# Antibody recognition of cytochrome c oxidase assembly factor 4 homolog

The target was the mitochondrial cytochrome c oxidase assembly factor 4 homolog from Neoptera.

Target sequence: MLDFWRKEEPKQDEDEDPVTRLMKQTGCLELHHEVQYCIAERKDWRLCQEEVKKFRSCMDAYNAKRKESLK

Starting Fv, with heavy (HC) and light (LC) chains each numbered sequentially: VH: QVQLQQSGPEVVKPGASVKMSCKASGYTFTDYNMHWVRQKPGQGLDWIGYIDPFDGITDYDEKFKGKATLTSDTSTSTAYMELSSLRSEDTAVYYCARDGDDYLGLFAFSYWGQGTLVTVSS VL: DIVMTQSPDSLAVSLGERVTMNCKSSQSVRYSNGPIDYLAWYQQKPGQSPKLLIYWASFGSSGVPDRFSGSGSGTDFTLTISSVQAEDVAVYYCQQARSGLTFGGGTKLEIK

In silico complex, binder last:
């Protein structure tokens, strides 16, 4: 049985979504944020491909560094 | 041509455990999280949890903690899920699913395995 | 947990008709650090695995036909099929990942 009072205590002010939490670890959070704002501003993701490309390049570099550090 | 190939169906008795596999190909296995999703017969979808194959870190939905155990083997690009203490209500199709459409769709499942049917019959 | 409620439970339409279906979340599904809602839509044809159609409420997944579009924000979201085709017979699920990860109960689409 779960704690009754925990079910009634949402962590609204301090809750961080799992995507933001993972992006902080990569160093690509700002570029991920820029993709989001482009889509919100342009209302069409097809117009945001330069932002997507920059973000993808950042993630590729992160993953390459991550694999190198384990060697 | 990302592919997720799951192990075959299982028929087991109540109280047993089962370990199923999800073999990934067509992408770098350690770059993406692997998720698991349950679908009971005629019902919707329940997220079970994920594993990061890079470092083995896992996270589970609360109702599956203690029920499901996620592991992976990077040398074979295979993710595993073990379900313990099975009961009749655990009868379902279990999917593996990869998130991230070029890293953007984290926690949105771009590719799915074909599912593994687990039947728990008394 | 964020509860995802879909409506209608089922609908039947004629080929070529425009279809909308709705998804409502019990809380905002907005990212902590950005203006995008973490809302995805999936299609599951009978006997098949789910297929991702839309994420970020409106971002079309690779290879998904243009007749599928997503809209809405905050707690109210809509999937639209602009001209229904025979292969669109499926159950459609919405999904949030803002807090935990939960799916809606689904909307079944049939052709009259």
């Amino acid at each position: 049985m779960l704690d009754f009072w925990r079910k009634e205590e949402p962590k609204q002010d301090e809750d961080e979504d799992p995507v933001t939490r993972l992006m902080k670890q990569t160093g690509c959070l700002e570029l991920h944020h820029e993709v989001q704002y482009c889509i919100a501003e342009r209302k069409d993701w097809r117009l945001c491909q330069e932002e997507v490309k920059k973000f993808r390049s950042c993630m590729d570099a992160y993953n390459a560094k991550r694999k190198e550090s384990l060697k | 041509q990302v592919q997720l190939q799951q192990s075959g169906p299982e028929v087991v008795k109540p109280g047993a455990s089962v370990k199923m596999s999800c073999k990934a190909s067509g992408y770098t296995f350690t770059d993406y999280n692997m998720h698991w999703v349950r679908q009971k017969p005629g019902q919707g979808l329940d997220w079970i949890g994920y594993i990061d194959p890079f470092d083995g870190i896992t996270d589970y939905d609360e109702k599956f903690k203690g029920k499901a155990t996620l592991t992976s083997d990077t040398s074979t690009s295979t993710a595993y899920m073990e379900l313990s203490s099975l009961r009749s209500e655990d009868t379902a199709v279990y999917y593996c699913a990869r998130d991230g459409d070029d890293y953007l769709g984290l926690f949105a499942f771009s590719y799915w395995g074909q599912g593994t049917l687990v039947t728990v019959s008394s | 947990d964020i509860v995802m409620t879909q409506s209608p439970d089922s609908l039947a339409v004629s080929l070529g008709e425009r279809v909308t279906m709705n998804c409502k979340s019990s809380q905002s599904v907005r990212y902590s650090n950005g203006p995008i809602d973490y809302l995805a839509w999936y299609q599951q044809k009978p006997g098949q695995s789910p297929k991702l159609l839309i994420y970020w409420a409106s971002f079309g997944s690779s290879g998904v036909p243009d007749r599928f579009s997503g809209s809405g924000s905050g707690t109210d979201f809509t999937l639209t099929i602009s001209s229904v085709q025979a292969e669109d017979v499926a159950v459609y699920y919405c999904q949030q990942a803002r807090s935990g990860l939960t799916f809606g109960g689904g909307t079944k689409l049939e052709i009259k």

All structures and binding outcomes here are computational predictions rather than measurements.

## Step 1. HC Asp102Gly and Tyr103Leu

Predicted binding was far weaker with HC Asp102Gly and Tyr103Leu. In CDR-H3, Asp102 had rested against target Arg56, while Tyr103 had packed against target Phe55, Arg56 and Met59 and hydrogen-bonded to Asp60. Leucine lacks the ring and hydroxyl for that dual role, and glycine may have loosened the loop. The variant could not be placed reliably on the target, and the starting design remained the baseline.

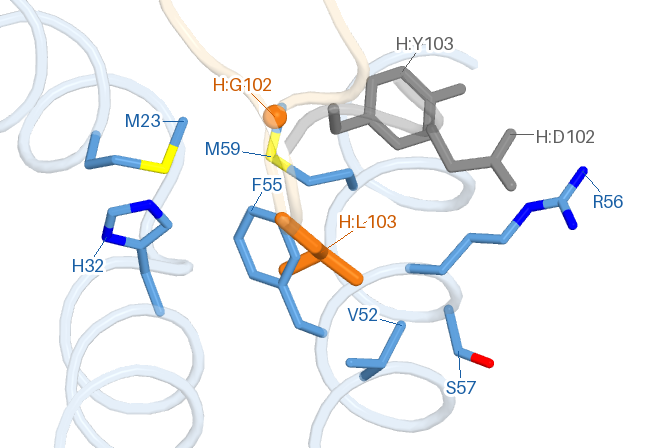
HC Asp102Gly and Tyr103Leu overlaid on the earlier pose near target Phe55, Arg56 and Met59, with old side chains gray, new ones orange and target residues blue. These views use one predicted model apiece and draw its polar contacts as dashes; the description keeps to bonds found in a majority of the models.

## Step 2. LC Phe59Tyr

The calculation favored LC Phe59Tyr. This CDR-L2 ring kept its packing against target Ile39 and Trp45 and gained a hydrogen bond to Gln49. The added hydroxyl probably helped by reaching a polar neighbor without sacrificing hydrophobic contact. The variant became the baseline.

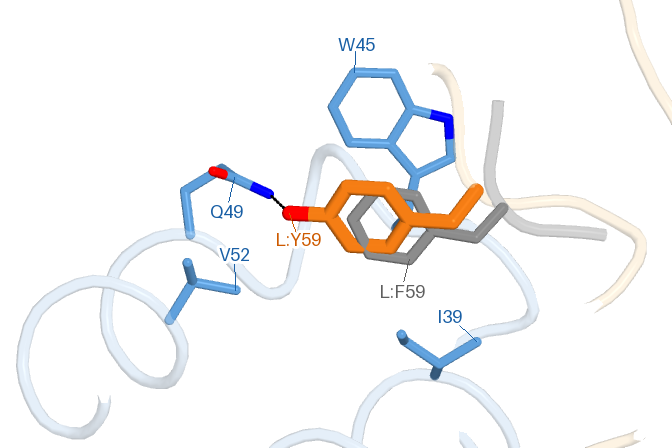
LC Phe59Tyr with target Ile39, Trp45, Gln49 and Val52.

## Step 3. HC Leu104Trp and LC Tyr31Val

HC Leu104Trp with LC Tyr31Val was strongly disfavored by the calculation. HC Leu104 had fitted against target Val35, Val52 and Phe55, and LC Tyr31 against target Asp17 and Val19. Tryptophan may have been too bulky for the leucine's site, although the valine could also have contributed. No dependable pose emerged, and both substitutions were dropped.

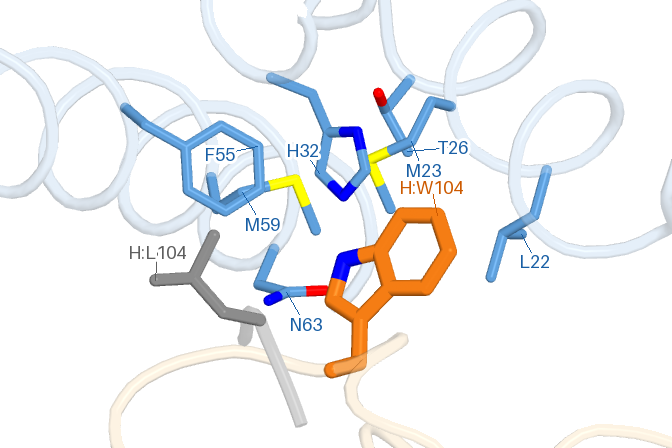
HC Leu104Trp overlaid on the earlier pose, with target residues including Leu22, Met23, Phe55 and Met59.

## Step 4. LC Pro35Tyr

LC Pro35Tyr left predicted binding essentially unchanged. The CDR-L1 proline had touched target Gln36, Tyr37 and Ala40, and tyrosine retained Tyr37 and Ala40. Elsewhere, HC Tyr103 gained a hydrogen bond to target Asn63 and HC Leu106 reached target Leu22, without evident benefit. The baseline kept its proline.

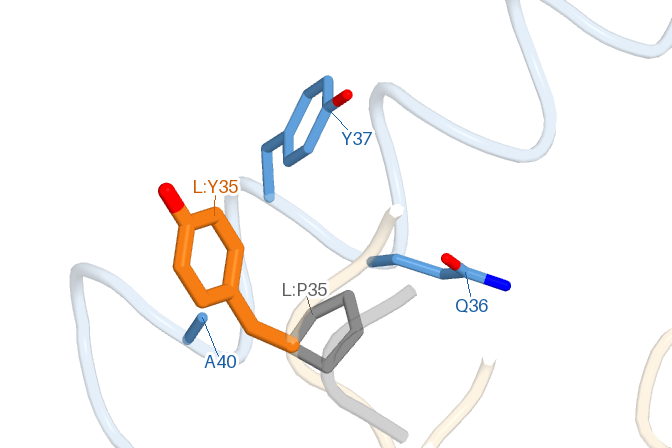
LC Pro35Tyr with target Gln36, Tyr37 and Ala40.

## Step 5. HC Phe54Tyr and LC Pro35Tyr

Combining HC Phe54Tyr with LC Pro35Tyr made predicted binding stronger. HC Tyr54, in CDR-H2, preserved the packing on target Arg66 and Leu70 and added a hydrogen bond to Ser69. LC Tyr35 lay against target Gln36 and Tyr37, and nearby LC Asn33 gained a hydrogen bond to that glutamine.

Because LC Pro35Tyr alone had been neutral, the new hydroxyl at HC 54 was the likelier cause, though the two might have cooperated. Both entered the baseline.

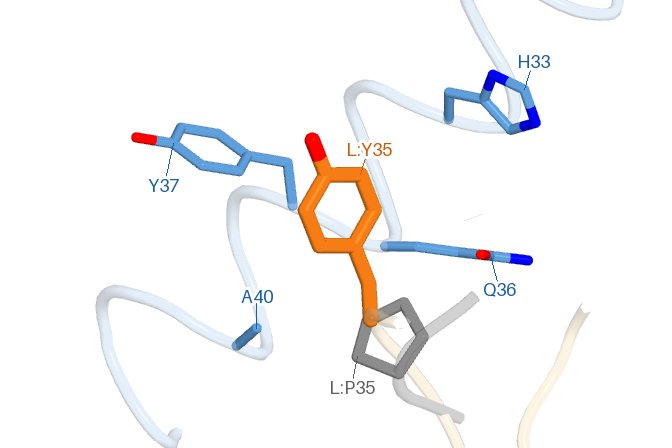
LC Pro35Tyr with target His33, Gln36, Tyr37 and Ala40.

## Step 6. HC Tyr50Phe and LC Ser32Gly

The calculation disfavored HC Tyr50Phe with LC Ser32Gly. HC Tyr50 had only grazed target Leu22, and phenylalanine made no lasting contact. LC Ser32 had been hydrogen-bonded to both the side chain and backbone of target Asp17, whereas glycine made only a backbone bond to target Asp15.

The pose shifted, and HC Asp52 lost its salt bridge to target Arg66. Removing the serine hydroxyl plausibly released an anchor, but that change was not tested alone. The baseline stood.

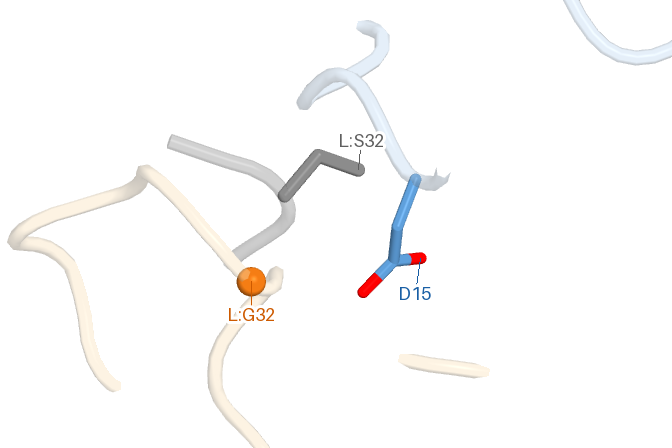
LC Ser32Gly near target Asp15, with the old binder overlaid on the new pose.

## Step 7. LC Asn33His and Gly60Val

Predicted binding weakened with LC Asn33His and Gly60Val. Asn33 had hydrogen-bonded to target His33 and Gln36, but the larger histidine merely brushed target His33. Val60 made fuller contact with target Trp45 than glycine had, while LC Tyr38 lost its packing on target Val19. Either the lost bonds or the replacement of a flexible glycine could have been costly, and neither substitution was kept.

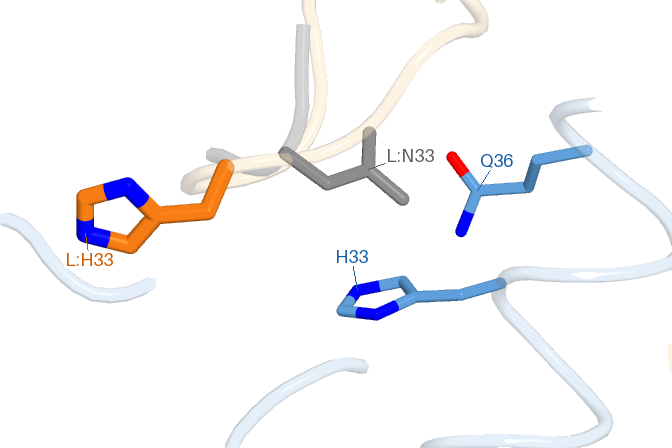
LC Asn33His with target His33 and Gln36.

## Step 8. LC Asn33Ser

The calculation was indifferent to LC Asn33Ser. Serine still packed against target His33 and hydrogen-bonded to Gln36, giving up the bond to the histidine. A small, neutral polar residue thus appeared sufficient here. Asparagine stayed in the baseline.

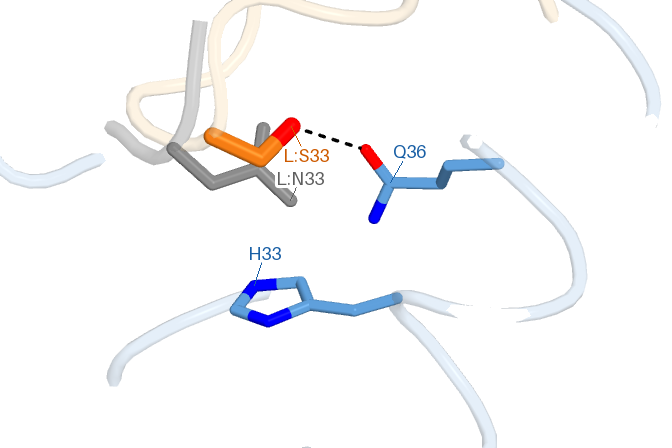
LC Asn33Ser with target His33 and Gln36.

## Step 9. HC Asp102Ser and LC Asn33Asp

HC Asp102Ser with LC Asn33Asp gave weaker predicted binding. HC Ser102 stayed against target Arg56 and added a backbone hydrogen bond to it. LC Asp33 exchanged target His33 and Gln36 for a hydrogen bond to Thr20, bringing its negative charge close to target Asp17. That repulsion, or the removal of an acid beside the arginine, could explain the decline. The pair was discarded.

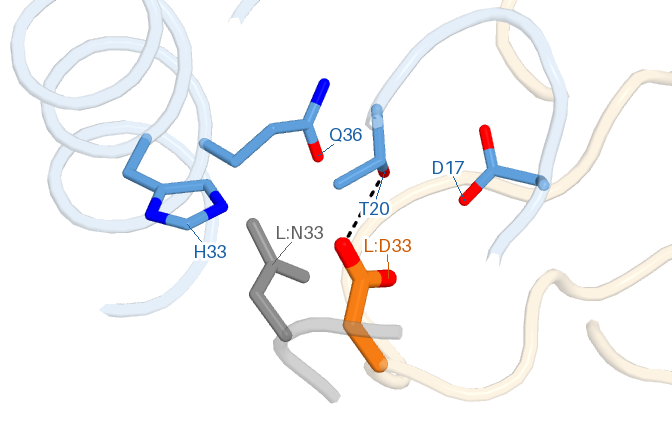
LC Asn33Asp with target Asp17, Thr20, His33 and Gln36.

## Step 10. LC Tyr35Asp and Ile36Leu

LC Tyr35Asp together with Ile36Leu was disfavored by the calculation. Asp35 touched target Tyr37 and Ala40 instead of Gln36 and Tyr37, while Leu36 kept isoleucine's partners, target Gln36 and Ile39. LC Asn33 lost contact with target His33, and LC Trp56 with target Gln36.

A carboxylate may have suited this largely nonpolar spot less well than proline or tyrosine, or leucine's different branching may have disturbed its neighbors. The baseline was retained.

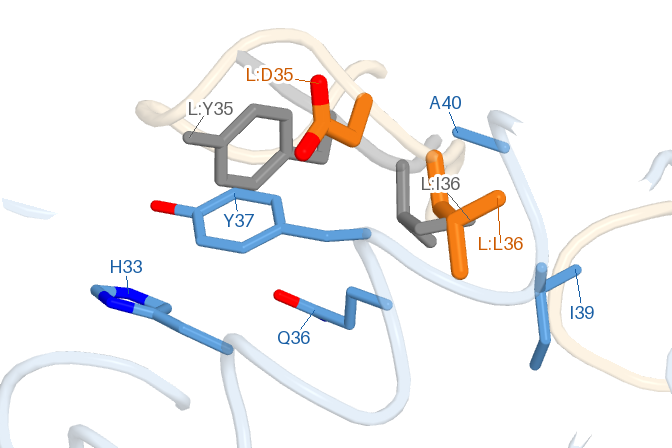
LC Tyr35Asp and Ile36Leu with target His33, Gln36, Tyr37, Ile39 and Ala40.

## Step 11. HC Phe107Ile and LC Arg98Ala

Predicted binding fell with HC Phe107Ile and LC Arg98Ala. HC Phe107 had covered target Pro18, Val19 and Leu22, but isoleucine met target Phe4 and Trp5 in a shifted pose. In CDR-L3, Arg98 had hydrogen-bonded to the backbone of target Asp15 and lain against Asp17, whereas alanine made no steady contact.

HC Leu106 also left target Val19 and Met23. The ring, the arginine or both probably helped hold this region in place, and both stayed in the baseline.

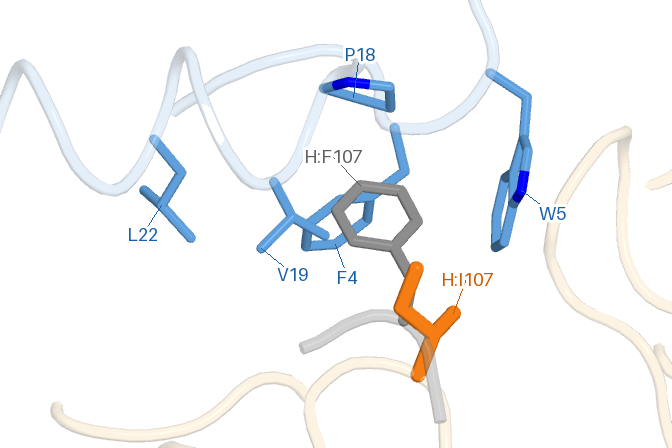
HC Phe107Ile with target Phe4, Trp5, Pro18, Val19 and Leu22.

## Step 12. LC Tyr59Glu

On its own, LC Tyr59Glu made predicted binding much weaker. Glutamate still touched target Ile39 and Trp45 and hydrogen-bonded to the Trp45 backbone, but it lost the bond to Gln49 and sat near target Asp44. Since phenylalanine had done much better without that bond, the likely costs were charge repulsion and the missing aromatic surface. Tyrosine was retained.

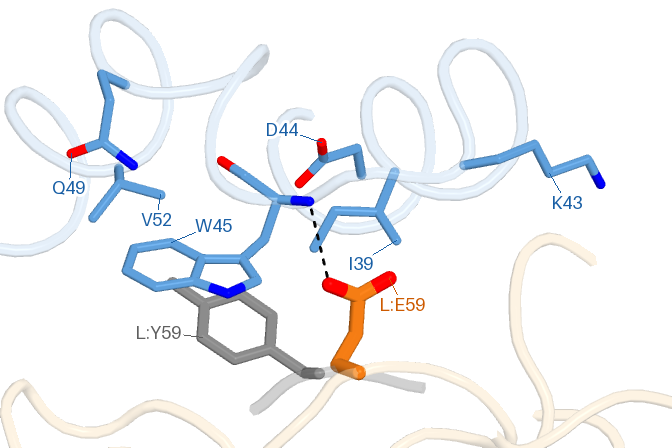
LC Tyr59Glu with target residues including Ile39, Asp44, Trp45 and Gln49.

## Step 13. LC Tyr59Pro and Arg98Asp

The calculation heavily disfavored LC Tyr59Pro with Arg98Asp. Proline removed the aromatic side chain that had engaged target Ile39, Trp45 and Gln49, and aspartate reversed the charge facing target Asp15 and Asp17. Either could have been damaging. The variant had no reliable pose and was set aside.

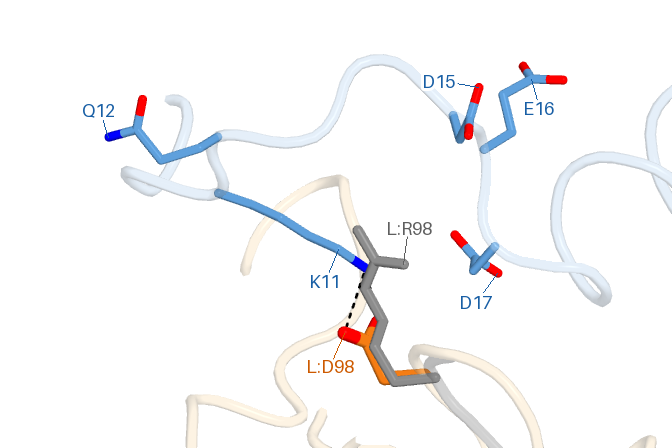
LC Arg98Asp with target Lys11, Gln12, Asp15, Glu16 and Asp17.

## Step 14. LC Ser28Val

Predicted binding was about the same after LC Ser28Val. Neither side chain made persistent contact with the target, which probably explained the tolerance. LC Asn33 lost its hydrogen bond to target His33, again at no apparent cost. The baseline did not change.

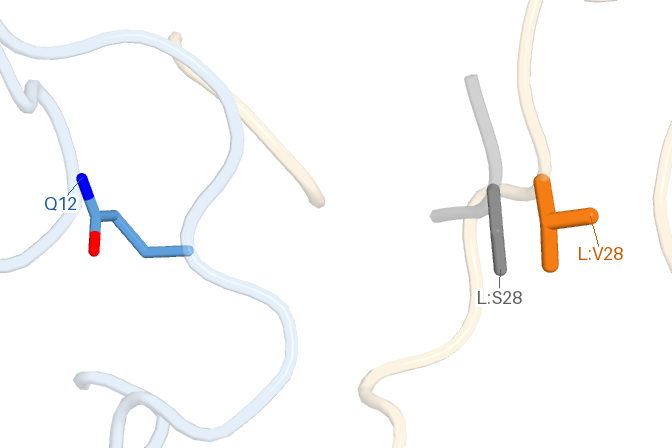
LC Ser28Val with target Gln12.

## Step 15. HC Leu104Pro and LC Ser32Arg

With HC Leu104Pro and LC Ser32Arg, predicted binding dropped sharply. The antibody took a different pose, in which HC Pro104 left the leucine's site on target Val52 and Phe55 and only skimmed Phe4, Asn63 and Arg66. LC Arg32 formed a salt bridge with target Asp15 in place of serine's hydrogen bonds to Asp17. Proline may have distorted CDR-H3, or arginine may have been too long for the serine's site. Neither was carried forward.

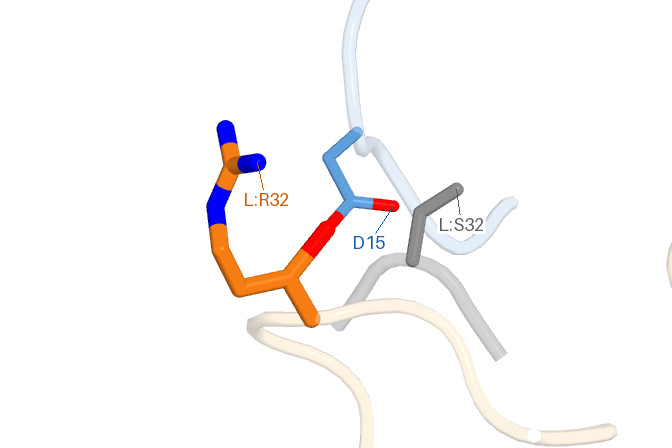
LC Ser32Arg near target Asp15, with the old binder overlaid on the new pose.

## Step 16. HC Asp31Glu and LC Tyr31Gly

HC Asp31Glu with LC Tyr31Gly was favored by the calculation. HC Glu31 packed against target Asn63, as aspartate had. LC Tyr31 had contacted target Asp17, Val19 and Gln36, whereas glycine only grazed Asp17. Meanwhile, LC Tyr38 gained a hydrogen bond to target Gln36, and HC Asp102 came near the like-charged target Asp60.

Glycine may have given CDR-L1 room to settle, but the contacts did not clearly explain the gain or assign it to either substitution. The pair became the baseline.

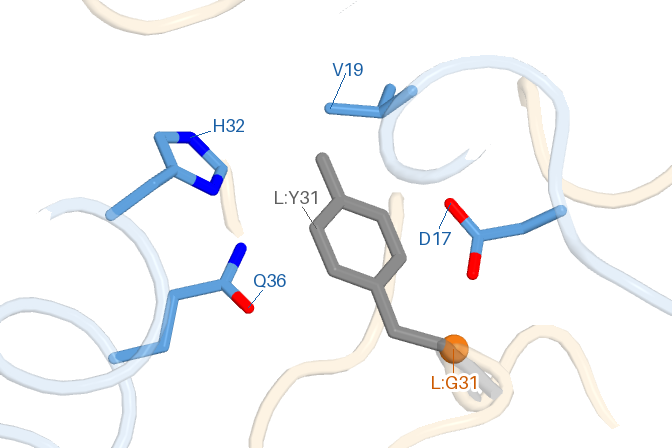
LC Tyr31Gly with target Asp17, Val19, His32 and Gln36.

## The resulting design

This last baseline was the best overall, with a confidently modelled interface and far stronger predicted binding than the start. It carried HC Asp31Glu and Phe54Tyr, and LC Tyr31Gly, Pro35Tyr and Phe59Tyr.

Final sequence: VH: QVQLQQSGPEVVKPGASVKMSCKASGYTFTEYNMHWVRQKPGQGLDWIGYIDPYDGITDYDEKFKGKATLTSDTSTSTAYMELSSLRSEDTAVYYCARDGDDYLGLFAFSYWGQGTLVTVSS VL: DIVMTQSPDSLAVSLGERVTMNCKSSQSVRGSNGYIDYLAWYQQKPGQSPKLLIYWASYGSSGVPDRFSGSGSGTDFTLTISSVQAEDVAVYYCQQARSGLTFGGGTKLEIK

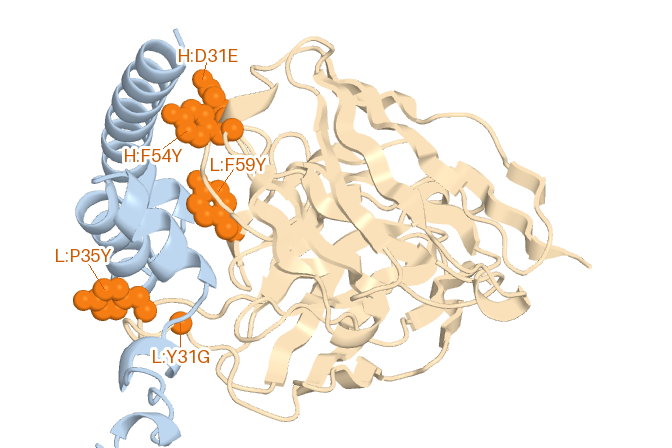
The final complex, with the target pale blue, the binder pale orange and side chains that differ from the start as orange spheres.

## What the target wants from a binder

The predictions favored aromatic rings on hydrophobic patches, with hydroxyls reaching polar neighbors. The clearest case was LC Tyr59, against target Ile39, Trp45 and Gln49. HC Tyr54 followed the same pattern at target Arg66, Leu70 and Ser69.

They also favored preserving CDR-H3, although it was only altered in paired substitutions. HC Asp102 formed a salt bridge with target Arg56, and HC Tyr103 spanned target Phe55, Met59 and Asp60. HC Leu104 supplied a medium-sized aliphatic side chain for target Val52 and Phe55, while HC Leu106 and Phe107 covered the nonpolar surface around target Val19 and Leu22.

On the light chain, the preferred designs met target Asp15 and Asp17 with the positive Arg98 and the small, polar Ser32. They placed a small neutral residue at LC 33 near target Gln36, and hydrophobic LC Ile36 and Trp56 against target Ile39. LC 35 accepted proline or tyrosine, and LC 31 did not need a ring.

The calculation argued most directly against an acid at LC 59, beside target Asp44. Paired substitutions also counseled against acids at LC 33, 35 and 98, tryptophan or proline at HC 104, and replacing LC Ser32. New salt bridges or hydrogen bonds did not rescue variants that gave up the established pose.